# Fitting a nanobody to a peptidyl-prolyl cis-trans isomerase

This site on a peptidyl-prolyl cis-trans isomerase poses a mixed chemical problem. A hydrophobic, largely aromatic pocket lies beside loops that present backbone groups, glutamines and arginines. A binder has to cover the oily surface while replacing the hydrogen bonds that the polar groups would otherwise make with water.

The binder here is a nanobody, examined as a ranked series of variants. Every structure is a computed model, and every verdict on binding is a prediction drawn from it, not a measurement.

Target sequence: MCIDPTKRYTATMNISHGETVLGDVVIALNAAVAPNTVNNFVSLARYHYYDGLTFHRIIPGFMCQGGDPEGSGRGGPGYRFADELPKQGQYQLGSLAMANAGPDTNGSQFFIISGPSGVGLPPSYSLFGQVVKGMDIIDTIEKAPTGSQDRPNPAVTMNSVVITEHDE

Starting nanobody: EVQLVESGGGVVQPGGSLRLSCAASGFTFSDYIMSWVRQAPGKGPEWVSSILFSSRIALYADSVKGRFTISRDNSKNTLYLQMNSLRPEDTALYYCAKELGIQYGYYEYSSQGTLVTVSS

This is the structural model for those sequences.
């Protein structure tokens, strides 16, 4: 366990589209609501697991999905862990939630809700964060040209994911 | 128990049309992304189309864009695929699939499917 769930954590995600650096997306992590999920995300980020990974699946009006080291949509960290689910109606634009392959199958993949179809999701995905700065970048990458399987081309890359722990 | 029962397949000439249906039961249909997957003889499964929960967003493989239309009726627990301008390459066994989550490629299938044959 690498987090103190009584402390506030943020993630700063630097994003590029192709060779163009778009800037930083800052995410408030909800360790009080989803402690195991936030612990997993912070642990992976601190080990540079997400550095250089892509948003491999972007669906306008829905979400931007990434965090797969294989970039295939089927990769993960070699383990799975239990859900920490919200109540119905708690997803909003900029929510971070874990992608999964059914109940209790969380790994490393996550998505950022970018449109109404994501806001309307059933409460089957662990809700663990909220974009607090850089939602304009999320709006930009949501419109990136995509090819087969909704894969952006050129790629949308998380250059780094840097965790900040706050005492307040 | 999850049940998915496909129907509407048949033999058609190139350029023809067919409409596939999938009756679903044993789960809350509106909570899941639903998909069509096809398997041509001697080939692996190929994703064809998916439709999100509320039928607002439909996604298509490049090979079928503009020719196929996926739809769903959540009040009838039914998924549809309208197939127009059919080509011999569309010949396959078509499966209705419930996506297990948001990660790509994790499906629950019917074992039966419905056969579409496009031949002159």
């Amino acid at each position: 366990m690498c987090i103190d769930p009584t402390k506030r954590y943020t993630a700063t995600m630097n994003i590029s589209h192709g060779e163009t650096v778009l800037g930083d997306v800052v995410i408030a992590l909800n360790a009080a609501v989803a402690p195991n999920t936030v612990n997993n995300f912070v642990s992976l980020a601190r080990y540079h697991y997400y550095d250089g990974l892509t948003f491999h699946r972007i669906i306008p009006g829905f979400m931007c999905q990434g965090g797969d080291p294989e970039g295939s949509g089927r990769g993960g960290p070699g383990y799975r862990f239990a859900d920490e689910l919200p109540k119905q109606g708690q997803y909003q634009l900029g929510s971070l939630a874990m992608a999964n392959a059914g109940p209790d199958t969380n790994g490393s993949q996550f998505f950022i809700i970018s449109g109404p179809s994501g806001v309307g999701l059933p409460p089957s995905y662990s809700l663990f964060g909220q974009v607090v700065k850089g939602m304009d970048i999320i709006d930009t990458i949501e419109k990136a040209p995509t090819g087969s399987q909704d894969r952006p081309n050129p790629a949308v890359t998380m250059n780094s994911v840097v965790i900040t722990e706050h005492d307040e | 128990e999850v049940q998915l029962v496909e129907s509407g397949g048949g033999v058609v000439q190139p350029g023809g049309s067919l409409r596939l249906s999938c009756a679903a039961s044993g789960f809350t249909f509106s909570d899941y992304i639903m998909s069509w997957v096809r398997q041509a003889p001697g080939k692996g499964p190929e994703w064809v189309s998916s439709i999100l929960f509320s039928s607002r967003i439909a996604l298509y493989a490049d090979s079928v864009k503009g020719r196929f239309t996926i739809s769903r009726d959540n009040s009838k627990n039914t998924l549809y695929l309208q197939m127009n301008s059919l080509r011999p390459e569309d010949t396959a066994l078509y499966y209705c699939a419930k996506e297990l989550g948001i990660q790509y490629g994790y499906y629950e299938y019917s074992s039966q499917g419905t056969l579409v044959t496009v031949s002159s």

Residues are numbered sequentially along each chain, not by an antibody scheme. At the start, the binder's central loop, from Leu100 to Tyr106, lies across the site and hydrogen-bonds to it mostly through its backbone. Binder Asp31, Leu52, Phe53, Ile57 and Leu59 rest on the rim. Each trial edits the parent sequence, meaning the best design so far, and is compared with it.

## The rim and the central loop

Trial 1 puts phenylalanine in place of binder Ile57, which rests against target Gly61. The edit is predicted to make the binder less sticky toward the target, so Ile57 stays. The variant has no reliable modelled placement. One possible reason is that packing against glycine means packing against backbone, which leaves little room for a larger, rigid ring.

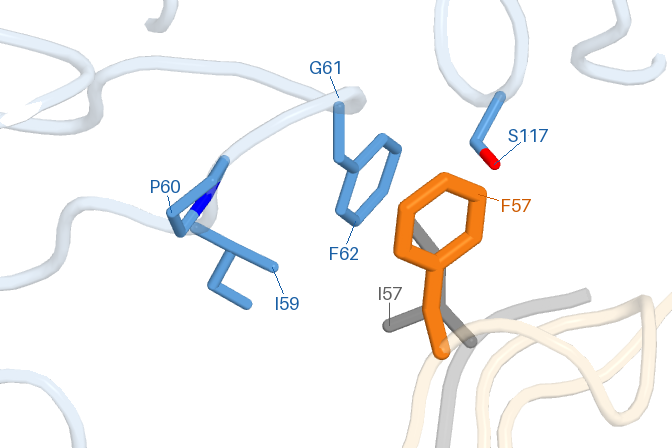
Phenylalanine (orange) in place of binder Ile57 (gray), with target Ile59, Pro60, Gly61 and Phe62 (blue). The close-ups each come from a single predicted structure, whose polar contacts are dashed; the description keeps to bonds found in a majority of the models.

Trial 2 puts serine in place of binder Gln103. The glutamine lies against target Ala99, Asn100 and Gln109, with its side chain hydrogen-bonded to the backbone of Ala99 and its backbone to that of Asn100. The computed effect on binding is unfavorable, and the edit is dropped. The new contacts are uncertain, but serine is probably too short to cover the same surface.

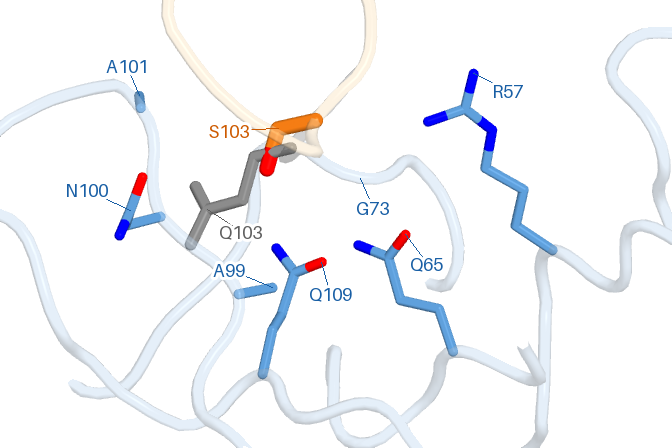
Serine in place of binder Gln103, with target Ala99, Asn100, Ala101 and Gln109.

Trial 3 puts tyrosine in place of the same Gln103. Relative to the parent sequence, this is predicted to strengthen the association, and Tyr103 is carried forward. Tyrosine gives up the hydrogen bond to target Ala99 but keeps the other contacts and also reaches target Ala101. Its broad ring probably fills this stretch more completely. Nearby, binder Tyr104 trades a hydrogen bond to target Gln149 for one to target Arg57, and binder Ile102 loses touch with target Leu121.

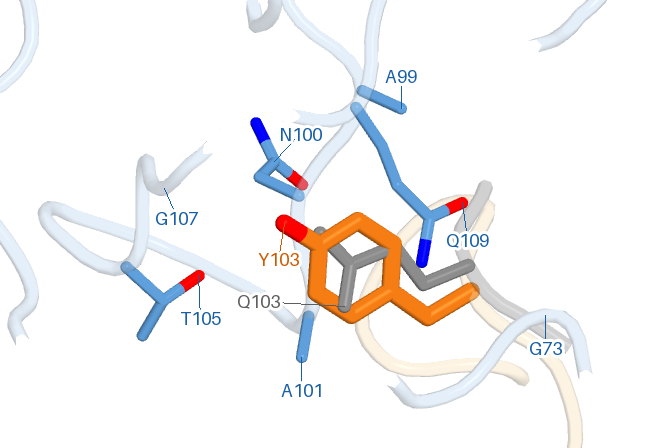
Tyrosine in place of binder Gln103, with target Ala99, Asn100, Ala101, Gly107 and Gln109.

Trial 4 makes three binder edits: isoleucine in place of Leu59, valine in place of Tyr103 and leucine in place of Gly105. Leu59 touches target Ile59, Tyr103 covers the stretch around target Asn100, and the backbone of Gly105 hydrogen-bonds to target Arg74. Carrying these edits, the binder is expected to bind far worse than the parent sequence, and none is kept. The model cannot place it with confidence. Losing the ring or crowding the glycine position could each be responsible, but the trial does not separate the edits.

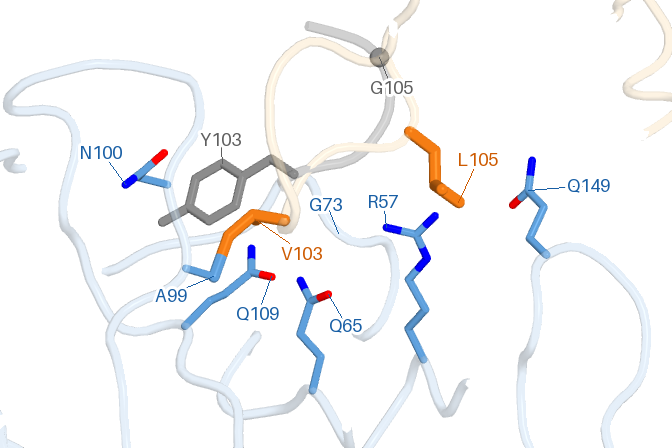
Valine in place of binder Tyr103 and leucine in place of Gly105, with target Gly73, Ala99, Asn100 and Gln109.

## In and around the hydrophobic pocket

Trial 5 puts valine in place of binder Gly101, which only grazes target Asn100, Ala101, Gly102 and Tyr125. Predicted affinity is sharply reduced, so the glycine stays. No dependable bound structure emerges. Glycine may permit a close approach or a backbone shape that branched valine cannot, so a residue with little contact is not necessarily free to change.

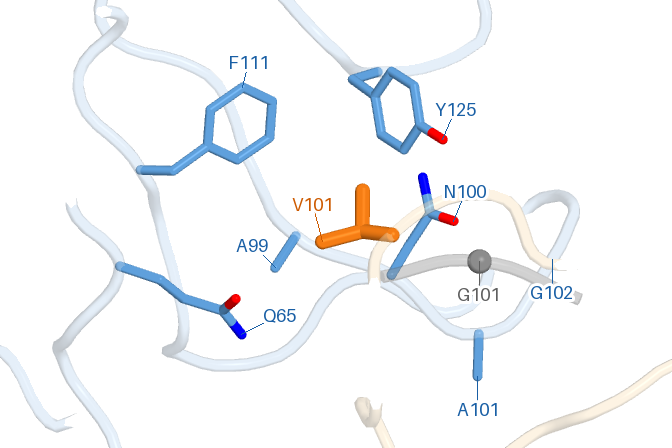
Valine in place of binder Gly101, with target Asn100, Ala101, Gly102 and Tyr125.

Trial 6 combines tryptophan in place of binder Asp31, tyrosine in place of Ile102 and glutamine in place of Tyr103. Asp31 touches target Pro122, Ile102 sits in the pocket among target Phe62, Gln65, Ala99, Phe111 and Tyr125, and Tyr103 covers the adjoining surface. The modelled complex is likely far looser than with the parent sequence, which is retained. The variant's position on the target is unresolved. Tyrosine may overfill the pocket, although the loss cannot be assigned to any one edit.

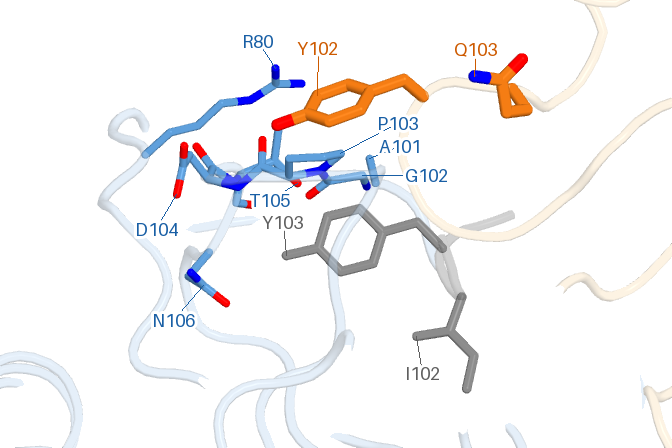
Tyrosine in place of binder Ile102 and glutamine in place of Tyr103, laid onto the earlier design's pose, with target Arg80, Ala101, Gly102 and Thr105.

Trial 7 puts leucine in place of binder Ile102, which occupies that pocket while its backbone hydrogen-bonds to target Arg57 and Asn100. In the prediction, this renders the binder stickier toward the target, and Leu102 joins the parent sequence. Leucine still meets target Phe62, Phe111 and Tyr125, and its backbone now bonds to target Gln65 and Asn100. Elsewhere, binder Asp62 gains contact with target Ser148, while binder Tyr106 leaves target Arg74. The two side chains are the same size, so shape is the likely explanation: branching farther from the backbone may suit the aromatic walls.

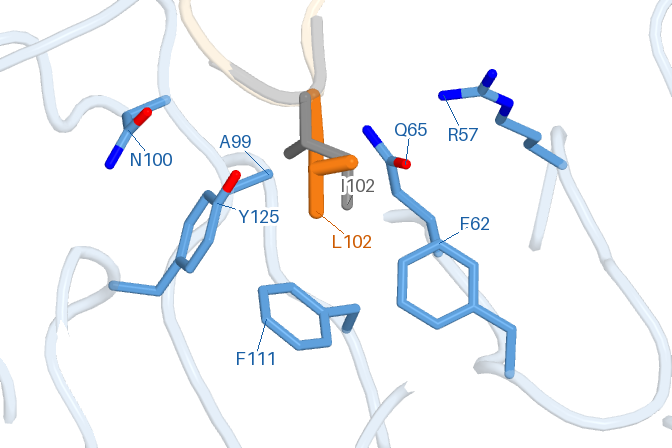
Leucine in place of binder Ile102, with target Arg57, Phe62, Gln65, Phe111 and Tyr125.

## The pocket's polar and aromatic flanks

Trial 8 combines aspartate in place of binder Arg56, glutamine in place of Tyr103 and arginine in place of Tyr104. Arg56 has no lasting target contact, and in this parent sequence Tyr103 also hydrogen-bonds to the backbone of target Gly107. Tyr104 touches target Ser72 and hydrogen-bonds with target Arg57, Gly73 and Gln149. The net predicted effect on binding is about null, and the edits are not adopted. Gln103 bonds to target Ala99 instead of Gly107. Arg104 holds on to target Gly73 and Gln149 and adds a backbone bond to target Arg74, but brings its positive charge near target Arg57. Gains and losses may be cancelling.

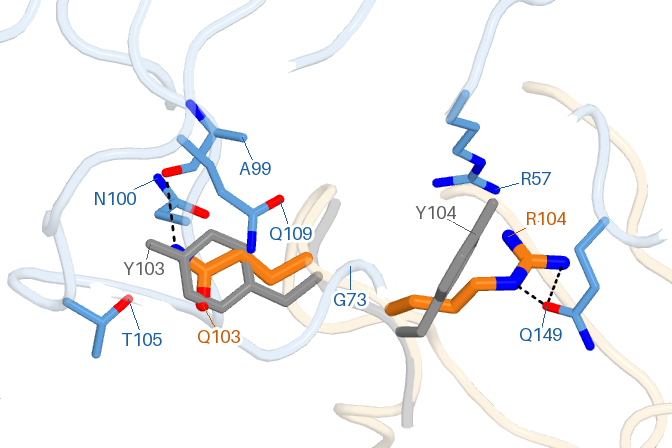
Glutamine in place of binder Tyr103 and arginine in place of Tyr104, with target Arg57, Gly73, Ala99, Gln109 and Gln149.

Trial 9 isolates glutamine in place of binder Tyr103, the ring spanning target Ala99 and Gly107. This is predicted to weaken the association relative to the parent sequence, so Tyr103 remains. Glutamine packs against the same residues but lacks the bond to target Gly107, and binder Asp62 loses target Ser148. As in trials 2 and 3, the position seems to reward reach and surface area.

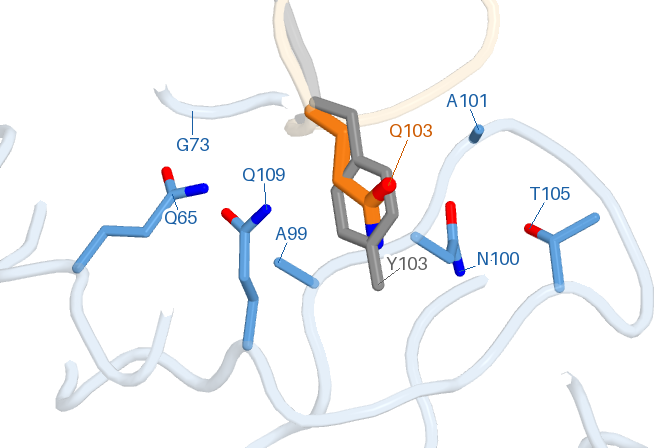
Glutamine in place of binder Tyr103, with target Ala99, Asn100, Ala101 and Gln109.

Trial 10 isolates arginine in place of binder Tyr104, the neighbor of target Arg57, Gly73 and Gln149. With this edit, the binder is expected to bind much like the parent sequence, which stands. Arginine keeps the backbone bond with target Gly73 and adds hydrogen bonds to target Arg74 and Gln149. These plausibly offset exchanging a hydrogen bond to target Arg57 for a like-charge approach.

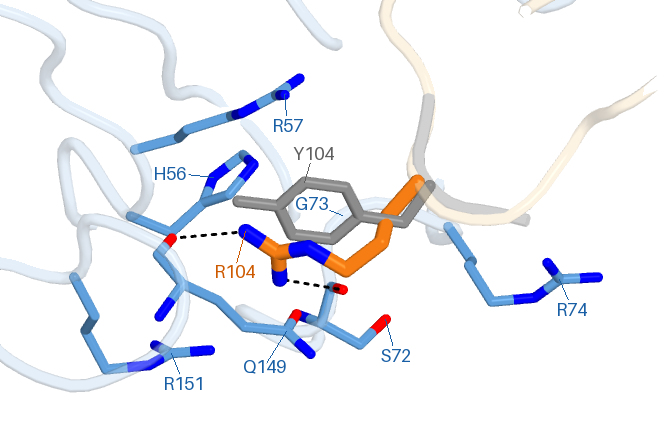
Arginine in place of binder Tyr104, with target Arg57, Gly73, Arg74 and Gln149.

Trial 11 puts phenylalanine in place of binder Leu52, which leans on target Phe62. Computed affinity is reduced, and Leu52 is kept. The new ring still meets target Phe62, as binder Ile57 now does too, while binder Asp62 parts from target Ser148. These contacts do not clearly explain the loss.

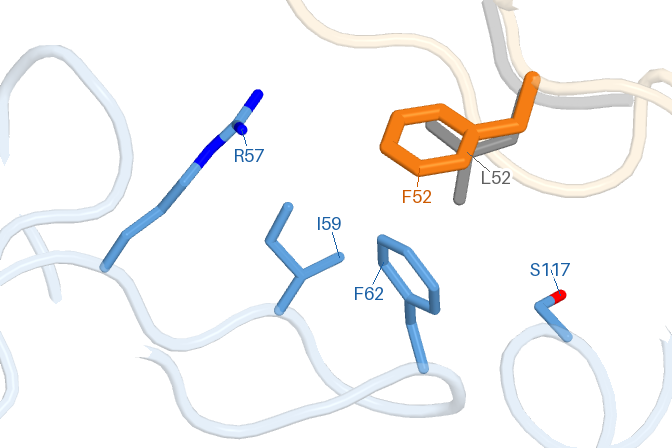
Phenylalanine in place of binder Leu52, with target Arg57, Ile59, Phe62 and Ser117.

Trial 12 puts proline in place of binder Tyr104, whose backbone pairs with target Gly73 while its side chain reaches target Arg57 and Gln149. The complex is predicted to be far looser, and proline is discarded. It still touches target Gly73 and bonds through its backbone to target Arg74, but the Gly73 hydrogen bond and the contacts with target Arg57, Ser72 and Gln149 disappear. The likely cause is that proline has neither a backbone NH to donate nor a long side chain.

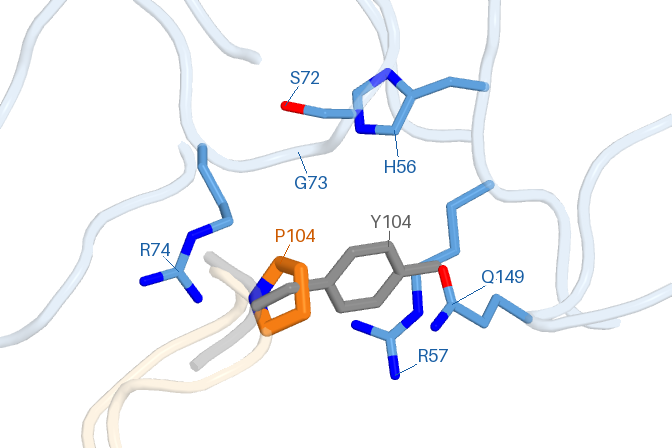
Proline in place of binder Tyr104, with target Arg57, Ser72, Gly73, Arg74 and Gln149.

## The helix edge and the polar flank

Trial 13 puts glycine in place of binder Ser55, which hydrogen-bonds to Ser117 in a target helix. In the model, the binder is about as sticky as before, so the parent sequence is unchanged. Glycine makes no persistent target contact. The lost bond may be worth little because water can replace it.

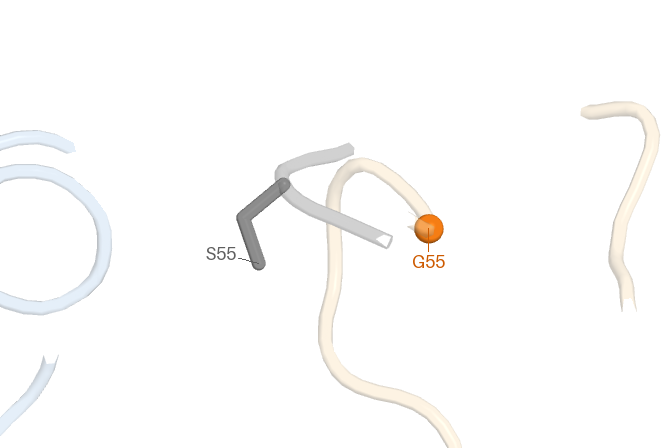
Glycine in place of binder Ser55, with the old binder laid onto the new pose and no target residue close enough to draw.

Trial 14 combines glycine in place of binder Ser55, aspartate in place of Arg56 and arginine in place of Tyr104. Beforehand, Ser55 bonds to target Ser117, Arg56 has no regular partner, and Tyr104 engages target Arg57, Gly73 and Gln149. The predicted effect on binding is favorable, and all three edits are carried forward. Asp56 takes over the bond to target Ser117, and Arg104 makes the hydrogen bonds seen in trial 10. Binder Leu102 and Tyr106 also gain contact with target Ala99 and Arg74, respectively. Gly55 and Arg104 are each about neutral alone, so glycine may help position the aspartate. Asp56 is not tested alone, however, and the credit belongs to the combination.

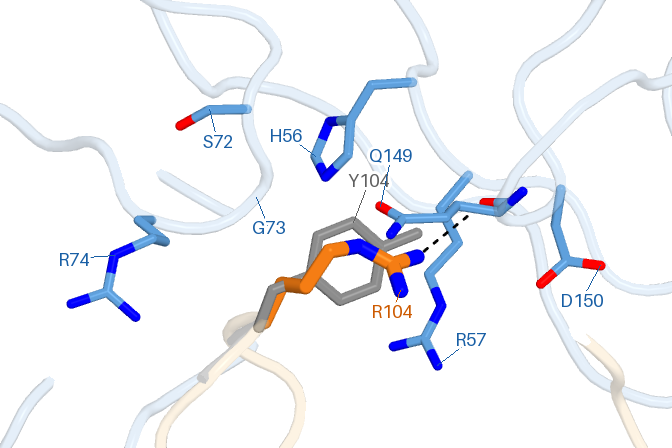
Arginine in place of binder Tyr104, with target Arg57, Gly73, Arg74, Gln149 and Asp150.

Trial 15 combines isoleucine in place of binder Asp31, glutamine in place of Asp56 and threonine in place of Arg104. The outgoing residues contact target Pro122, Ser117 and the polar flank around Gln149, respectively. Together the edits are predicted to weaken the association, and they are set aside. Ile31 still touches target Pro122, but Gln56 loses target Ser117, and Thr104 retains only its contacts with target Gly73. Either loss of polar contacts could contribute.

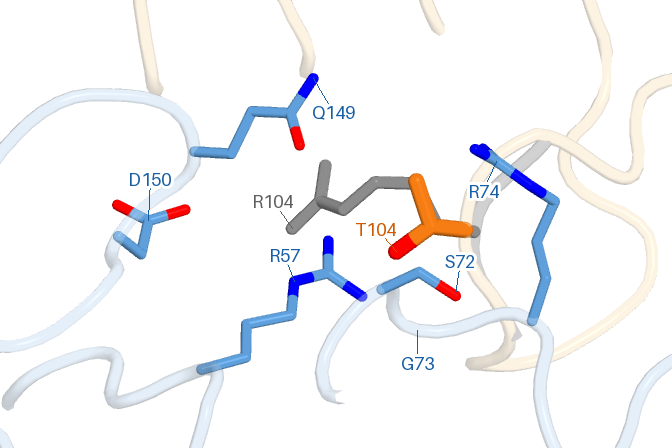
Threonine in place of binder Arg104, with target Arg57, Gly73, Arg74 and Gln149.

## The interface as a whole

The best design overall is the variant from trial 14, which differs from the start by Gly55, Asp56, Leu102, Tyr103 and Arg104. It is predicted to bind far better than the starting nanobody, with moderate confidence in the modelled interface.

Final nanobody: EVQLVESGGGVVQPGGSLRLSCAASGFTFSDYIMSWVRQAPGKGPEWVSSILFSGDIALYADSVKGRFTISRDNSKNTLYLQMNSLRPEDTALYYCAKELGLYRGYYEYSSQGTLVTVSS

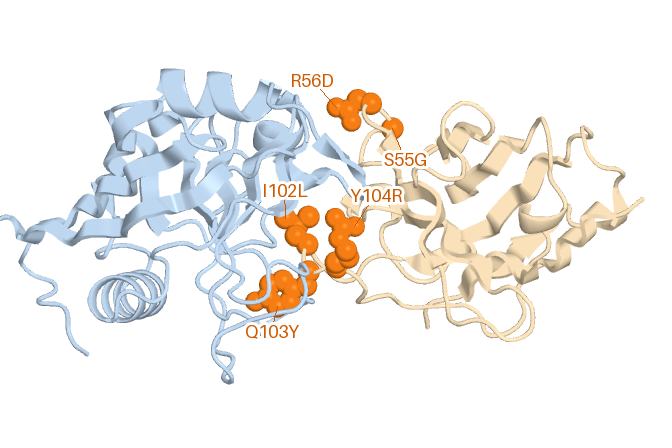
The whole final complex, with the target pale blue, the binder pale orange and the side chains that differ from the start as orange spheres.

The predictions favor a binder whose central loop, positions 100 to 106, carries the interface and pairs its backbone with target Gly73, Asn100 and Gly102. Within that loop they favor glycine at 101, leucine at 102 for the aromatic pocket, and tyrosine at 103 to cover target Ala99 to Ala101 and reach Gly107. Binder position 104 suits tyrosine or arginine, both of which have a backbone NH and a side chain long enough to reach target Gln149. On the rim, the favored binder keeps aliphatic Leu52 and Ile57 and meets target Ser117 through Asp56, in company with Gly55 and Arg104.

The predictions argue most strongly against valine at binder position 101 and proline at 104. They also disfavor serine or glutamine at 103 and phenylalanine at 52 or 57. Tyrosine at 102, valine at 103, threonine at 104 and leucine at 105 deserve caution, although each is seen only alongside other edits.